# Changes to an antibody against a Microbacterium tail assembly chaperone

The target, a tail assembly chaperone from Microbacterium: MIDIDAGIAKARARAEKRETVVQPVIFNDAQIGVKMTAMSDDDWRAYTLLHPPREAVRLDLNAATNLDSAVREYQGVVLVDGDESDDLLATNADGETVYRWPEVYDTLSRQDRENLAFALWMIHDSWYQEALKTAGKARTGSPQS

The starting antibody Fv, with heavy (HC) and light (LC) chains each numbered sequentially: VH: EVQLVQSGAEVKKPGASVKVSCKASGYTSTLYLIYWVRQAPGQGLEWIGEIWVSSGTKNFNEKFKSRATLTVDTSTSTAYLELSSLRSEDTAVYYCAREAQDIYWGQGTLVTVSS VL: DIQMTQSPSSLSASVGDRVTITCKASQNVGFMLAWFQQKPGKAPKGLIRSASFLQSGVPSRFSGSGSGTDFTLTISSLQPEDFATYYCQQLRSTPITFGQGTKVEIK

Structure prediction before any mutation:
């Protein structure tokens, strides 16, 4: 028996919790963490539409998204090093707030950029795959294709 | 659901060429990326090459690059592999695969090369 | 070229058993890893794409995990129709390369 009220409550609780990842990279000859926080499902879908896949790039075909520009322009990135963090926000000479993640991103190795792309994509898609596995385990009948 | 239907088995002599077709059908016939793989009897899988349908970009396994030709007819949603200068070692089942996010495979085409 | 190594090369199991097959890449392939099943005389059947995503029409007893260099295919409750050879393939860079295969036999 499907319990609609329990299902809605569970979905609302999940929507309020945001997955995070801290991906190690080499920056300024030291390993630091790049912390990224997942968007809501709706915001992520809208964001990926702003980053259409590049032609003839298999990574982008698999993700249906330009993962290079998606990572480079991702908002809310925080650098972490132990207990220290930097939200990459600075004030320029005109008093304007400048977000410096793209500047940091442009210094990273190709391998680190690709690892960030993998991490960003995974934090937005992993919950659904885990939910399908759990639901399949709980069923009493034949698996649904 | 994408279905890939390949042309029938071929028997060829050494030195000849073979052209295998791979037609997409079903709910969507969009090809995106078609790649070709072969499996000789008792052997592992070998990737031959790929063609990106919209750009025409091709990438080949160096082993086959001089003898393999990949084409697509978008009006019929059909991809083709042509392999020239056949040898007995080319005897294998040849598969096409269509990669978007999901990967679908054709049923295979047996190519037998014997004198 | 990226080498893909599967283990075990073969196994025997009973209906209902949990089966685990591993695949190791010689280089980081991120999530660019797929699993497929091949039965004798049949076309290959895609199971898992992007390391952990179940393809449409595939029974939920199949699951994939891992990223980078170490990957696992799991069959949670083996069925008689799961007798087959299973392959991983990396899709990160050309030439696309495949594991040697794992033959699963039902006791």
């Amino acid at each position: 028996m499907i319990d609609i009220d329990a299902g809605i409550a569970k979905a609302r609780a999940r929507a309020e919790k945001r997955e995070t990842v801290v991906q190690p990279v080499i920056f300024n000859d030291a390993q630091i963490g790049v912390k990224m926080t997942a968007m809501s499902d709706d915001d992520w879908r809208a964001y990926t539409l702003l980053h259409p896949p590049r032609e003839a790039v298999r990574l982008d075909l698999n993700a249906a998204t330009n993962l290079d520009s998606a990572v480079r322009e991702y908002q809310g990135v925080v650098l972490v090093d132990g207990d220290e963090s930097d939200d990459l926000l600075a004030t320029n000479a005109d008093g304007e707030t400048v977000y410096r993640w793209p500047e940091v991103y442009d210094t990273l190795s190709r391998q680190d950029r690709e690892n960030l792309a993998f991490a960003l994509w995974m934090i937005h898609d992993s919950w659904y795959q885990e939910a399908l596995k759990t639901a399949g385990k709980a069923r009493t009948g034949s698996p649904q294709s | 659901e994408v279905q890939l239907v390949q042309s029938g088995a071929e028997v060829k002599k050494p030195g000849a060429s073979v052209k295998v077709s791979c037609k997409a059908s079903g709910y969507t016939s969009t090809l995106y990326l078609i790649y070709w793989v072969r499996q000789a009897p008792g052997q592992g899988l070998e990737w031959i090459g790929e063609i990106w349908v919209s750009s025409g970009t091709k990438n080949f396994n160096e082993k086959f690059k001089s003898r393999a030709t990949l084409t697509v007819d978008t009006s019929t949603s059909t991809a083709y592999l042509e392999l020239s200068s056949l040898r007995s070692e080319d005897t294998a089942v040849y598969y096409c695969a269509r990669e978007a996010q999901d990967i679908y495979w054709g049923q295979g085409t047996l190519v037998t090369v014997s004198s | 070229d990226i080498q893909m190594t599967q283990s075990p090369s073969s196994l025997s199991a009973s209906v209902g058993d949990r089966v685990t097959i591993t695949c190791k890449a010689s280089q980081n392939v991120g999530f660019m890893l797929a699993w497929f099943q091949q039965k004798p005389g049949k076309a290959p059947k895609g199971l898992i794409r992007s390391a952990s995503f179940l393809q449409s029409g595939v029974p939920s007893r199949f699951s994939g995990s891992g990223s980078g260099t170490d990957f696992t295919l799991t069959i949670s409750s083996l069925q008689p129709e799961d007798f087959a050879t299973y392959y991983c393939q990396q899709l990160r860079s050309t030439p696309i390369t495949f594991g040697q295969g794992t033959k699963v036999e039902i006791k």

All structures here are modeled, and their implications for binding are estimates that no experiment has checked.

## Trial 1

What happens when HC Y35->F, HC Q101->S and LC F53->W are made together?

Predicted binding is about the same, so the starting design remains the parent. HC S101 loses glutamine's hydrogen bond to the backbone of target N62, and HC F35 loses a faint contact with target R58. LC F53 rests against target W121, D125 and Q129, whereas the larger tryptophan only grazes that area. The contacts do not explain why these losses cost so little.

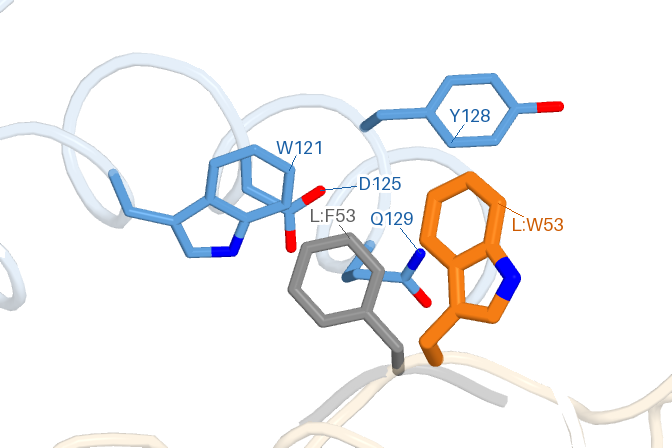
LC F53->W beside target W121, D125, Y128 and Q129, with the old side chain gray, the new one orange and target residues blue. These views use one predicted model apiece and draw its polar contacts as dashes; the text follows the consensus of the predictions, so the two can differ.

## Trial 2

How does the design fare with HC S55->H, LC R92->N and LC I96->D?

The predicted effect is strongly negative, and the parent stays. In the parent, HC S55 touches target E55, LC R92 forms a salt bridge with target E114 and lies against F118, and LC I96 meets target R58. The variant cannot be placed reliably. Losing the salt bridge and a nonpolar contact could both matter, but no single change can be blamed.

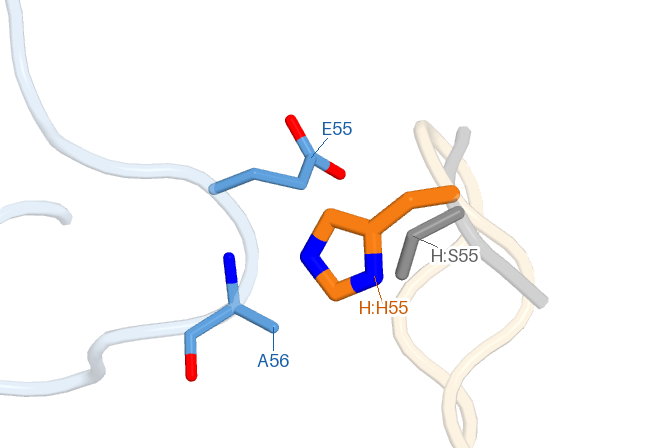
HC S55->H near target E55 and A56, with the variant overlaid on the parent's pose.

## Trial 3

What does LC S50->D do on its own?

It is predicted to weaken binding and is dropped. Serine sits against target W121, while aspartate finds no steady partner. The antibody shifts, gaining some LC contacts but losing others, along with HC contacts to target L61 and N62. A carboxylate may be poorly suited to a spot beside an aromatic ring.

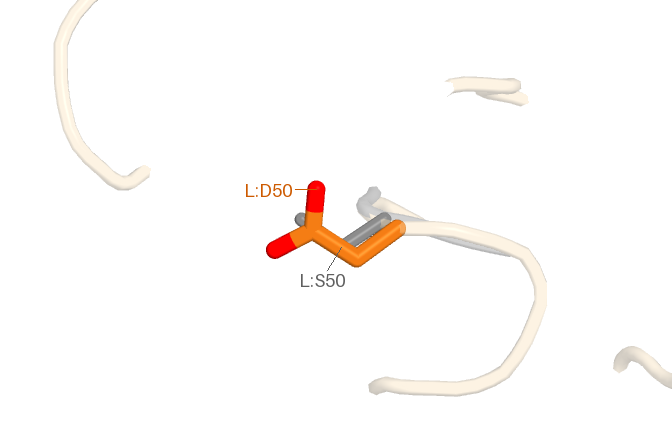
LC S50->D, with the parent overlaid on the new pose and no target residue near enough to draw.

## Trial 4

What follows from combining HC E50->N, LC T94->M and LC I96->L?

Predicted binding is much weaker, so none is kept. All three original residues meet target R58: HC E50 through a salt bridge, LC I96 through packing and LC T94 only marginally. The variant has no dependable pose. Neutral asparagine cannot replace the charge pairing, a plausible cause that this trial does not isolate.

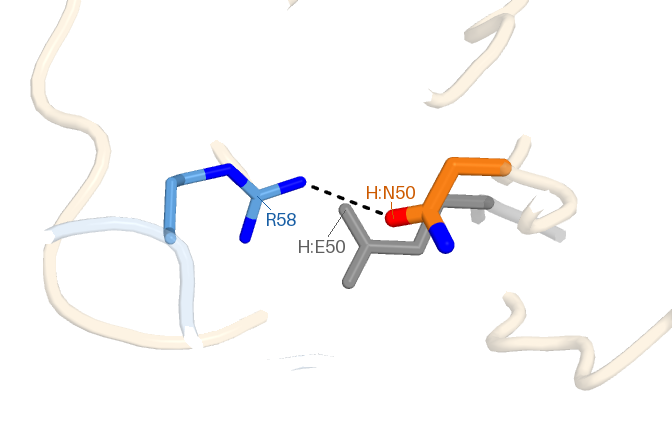
HC E50->N beside target R58.

## Trial 5

How do HC E50->T, HC E99->Q and LC F31->D affect the design?

They are predicted to weaken binding greatly and are discarded. Both HC glutamates form salt bridges with target R58, and both replacements are neutral. Meanwhile, the LC F31 ring, which lies against target L59, F118 and W121, gives way to a charge. Either loss could be damaging, though the model yields no trustworthy complex to inspect.

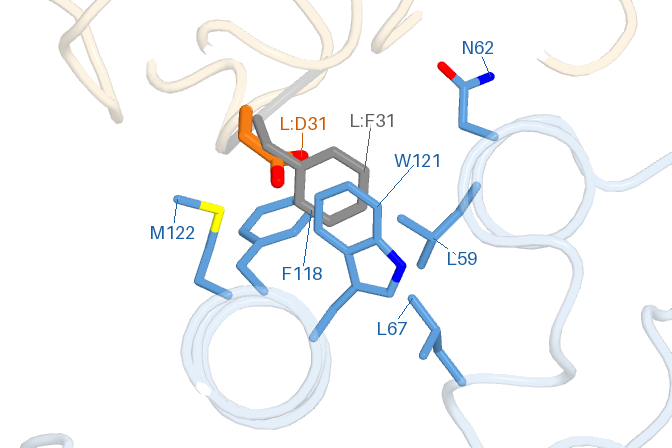
LC F31->D overlaid on the parent's pose, among target residues including L59, F118, W121 and M122.

## Trial 6

What is the effect of HC E50->D alone?

The predicted effect is strongly negative, and glutamate stays. Aspartate keeps the charge but is one methylene shorter, and no reliable pose emerges. The salt bridge to target R58 therefore seems to depend on reach as well as charge, which also fits the asparagine and threonine variants.

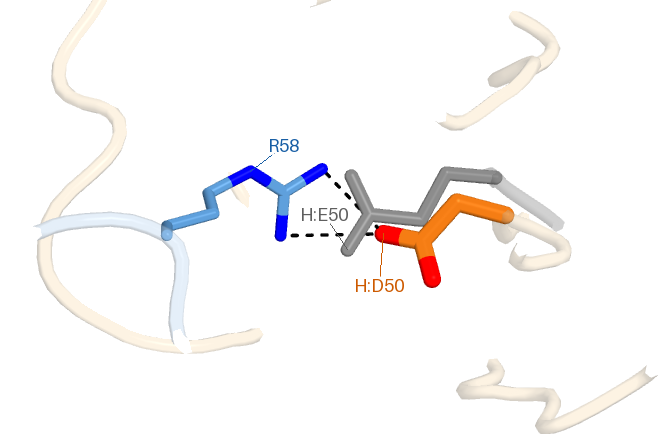
HC E50->D beside target R58.

## Trial 7

Where do HC W52->E, LC R92->Y and LC T94->Y lead?

Predicted binding is far weaker, leaving the parent in place. HC W52 covers target A56, V57, R58 and L61, while LC R92 pairs with target E114 and LC T94 skims R58. Glutamate offers much less surface than tryptophan and might be repelled by target E55. With three changes and an uncertain pose, that explanation is tentative.

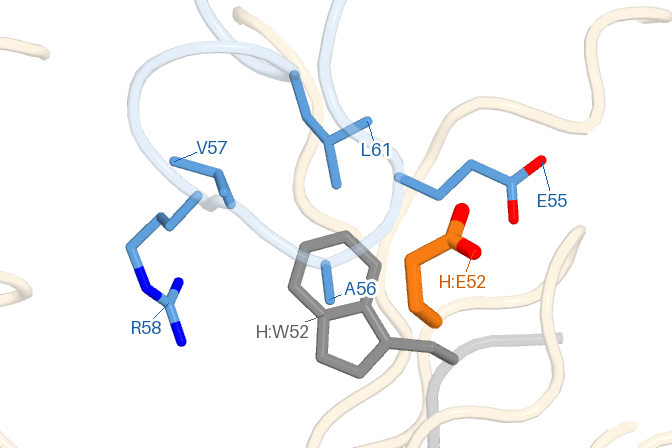
HC W52->E with target E55, A56, V57, R58 and L61.

## Trial 8

What about LC R92->Y by itself?

This change is predicted to strengthen binding, and the variant becomes the parent. Tyrosine replaces the salt bridge to target E114 with a hydrogen bond and packs against both E114 and F118, although LC F53 loses contact with target Q129. A ring with a polar tip seems to suit these neighboring acidic and aromatic residues. The setback in trial 7 thus probably involves its other changes.

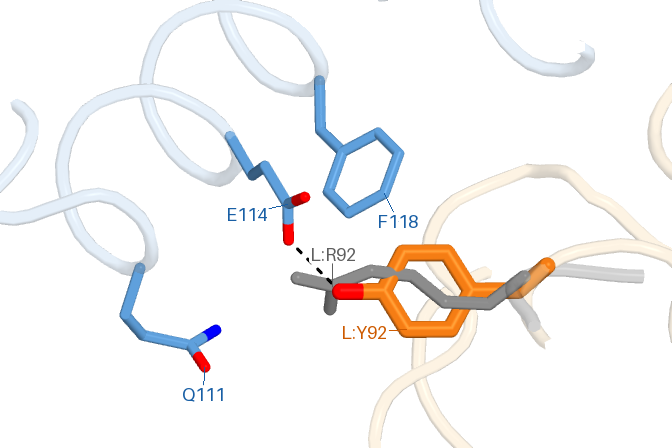
LC R92->Y with target Q111, E114 and F118.

## Trial 9

How does the new parent respond to HC Y32->R, HC S55->N and LC Y92->I?

The predicted effect is sharply negative, and all three are dropped. LC I92 barely reaches target E114, losing the hydrogen bond and the F118 contact. HC N55 loses the hydrogen bond that serine makes to target E55 in this parent, and HC R32 gives up a slight touch on target L61. New contacts elsewhere apparently fail to compensate.

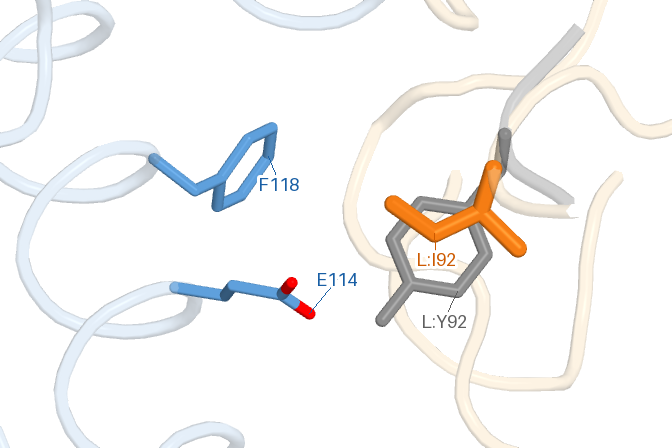
LC Y92->I beside target E114 and F118.

## Trial 10

What comes of HC L31->S, HC W52->Y and LC G30->N?

Predicted binding is stronger, and all three carry forward. HC Y52 keeps aromatic packing against target A56 and L61 and adds a hydrogen bond to the R58 backbone. LC N30 settles against target F118, which glycine hardly touches, while HC S31 just brushes target L61. These gains may outweigh the hydrogen bonds that HC S54 and S55 lose to target E55, but individual contributions are unresolved.

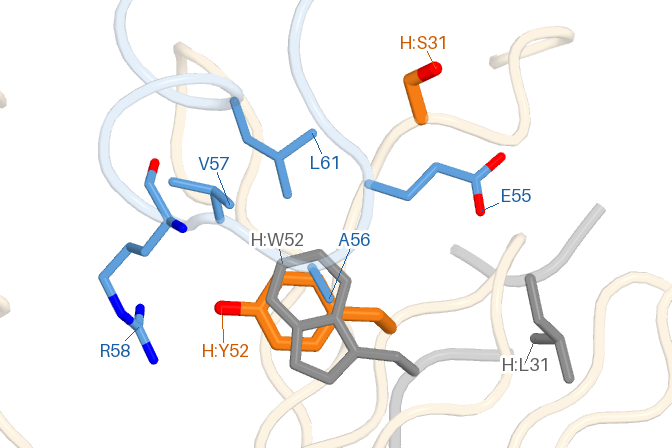
HC W52->Y and HC L31->S with target E55, A56, V57, R58 and L61.

## Trial 11

What happens with HC Y32->F, HC S55->N and LC F31->D?

The set is predicted to weaken binding severely and is not kept. In the parent, HC Y32 grazes target L61, HC S55 meets target E55, and LC F31 lies against target F118 and M122. The variant's placement is uncertain. As in trial 5, putting aspartate against a hydrophobic patch is a likely problem, although HC S55->N also appears in trial 9.

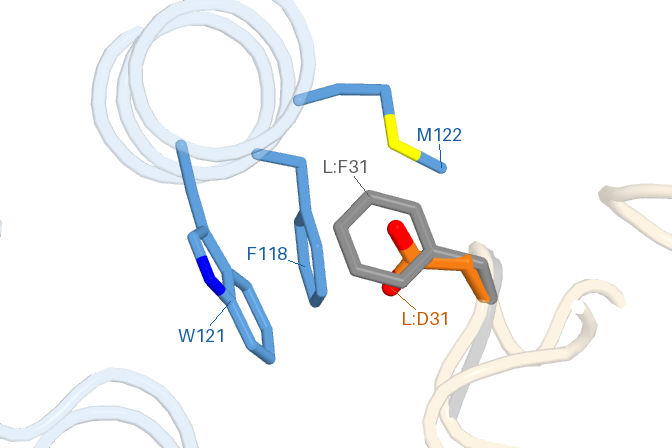
LC F31->D overlaid on the parent's pose, near target F118, W121 and M122.

## Trial 12

How do HC A100->G, LC F31->I and LC S52->I play out?

The predicted effect is positive, making this variant the parent. LC I31 contacts target W121 as well as F118 and M122, suggesting that this patch accepts a nonpolar side chain without a ring. LC I52 packs against target S126 and Q129, where serine only skims Q129. HC G100 turns alanine's glancing contact with target N62 into a backbone hydrogen bond, and neighboring HC Q101 moves its hydrogen bond from the backbone of target L61 to that of N62. The credit belongs to the set.

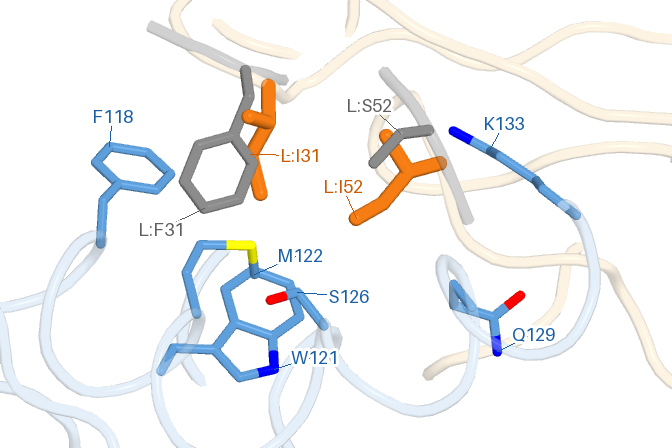
LC F31->I and LC S52->I with target F118, W121, M122, S126, Q129 and K133.

## Trial 13

What does the single change HC Y52->R bring?

Predicted binding is much weaker, so tyrosine stays. Its ring lies against target A56 and L61, and it hydrogen-bonds to the R58 backbone; the arginine variant has no convincing pose. A flexible, positive side chain probably packs less well and may repel target R58. Together with the glutamate variant, this suggests a preference for an uncharged aromatic residue.

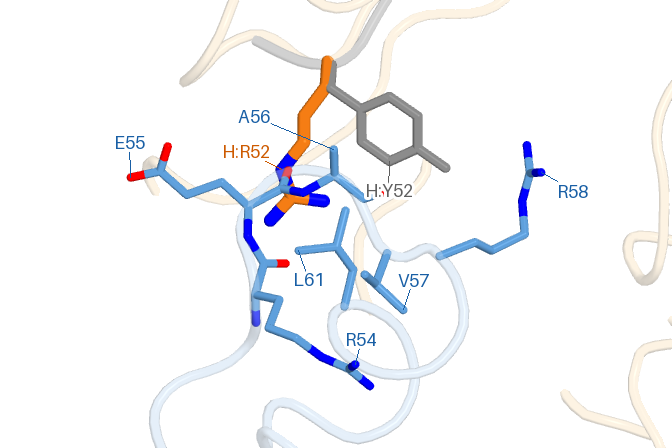
HC Y52->R overlaid on the parent's pose, near target R54 through R58 and L61.

## Trial 14

How does LC S50->R compare with the parent?

It is predicted to weaken binding and is set aside. Arginine keeps the contact with target W121 and adds a salt bridge to D125. However, HC G100 and Q101 lose their hydrogen bonds to target N62, and LC M32 trades its contact with target R58 for one with N62. As with aspartate, a larger, charged residue here seems to disturb the surrounding interface.

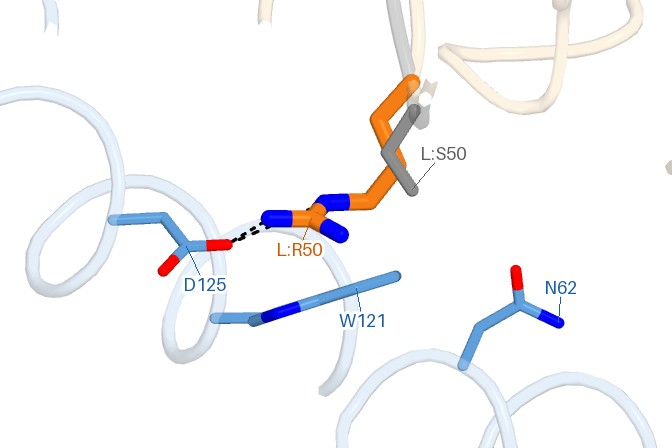
LC S50->R with target N62, W121 and D125.

## What this target wants from a binder

The best design comes from trial 12, and its predicted binding is far stronger than the starting antibody's. It carries HC L31->S, W52->Y and A100->G, plus LC G30->N, F31->I, S52->I and R92->Y.

Its sequence: VH: EVQLVQSGAEVKKPGASVKVSCKASGYTSTSYLIYWVRQAPGQGLEWIGEIYVSSGTKNFNEKFKSRATLTVDTSTSTAYLELSSLRSEDTAVYYCAREGQDIYWGQGTLVTVSS VL: DIQMTQSPSSLSASVGDRVTITCKASQNVNIMLAWFQQKPGKAPKGLIRSAIFLQSGVPSRFSGSGSGTDFTLTISSLQPEDFATYYCQQLYSTPITFGQGTKVEIK

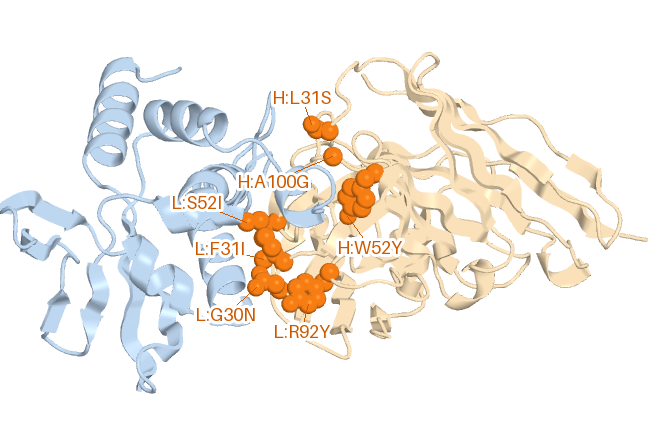
The final complex, with the target pale blue, the antibody pale orange and side chains that differ from the start as orange spheres.

Around target R58, the predictions favor glutamates at HC 50 and 99, with the clearest evidence at 50, and an aromatic residue at HC 52 against target A56 and L61. HC G100 and Q101 add hydrogen bonds to target N62.

For the patch formed by target F118, W121 and M122, they favor a hydrophobic residue at LC 31 and a small, neutral serine at LC 50. Tyrosine is favored at LC 92 beside target E114, while LC I52 and F53 extend the packing toward target Q129.

The predictions argue against shortening HC E50, neutralizing the partners of target R58, or placing charges at HC 52, LC 31 or LC 50, even where a new salt bridge can form.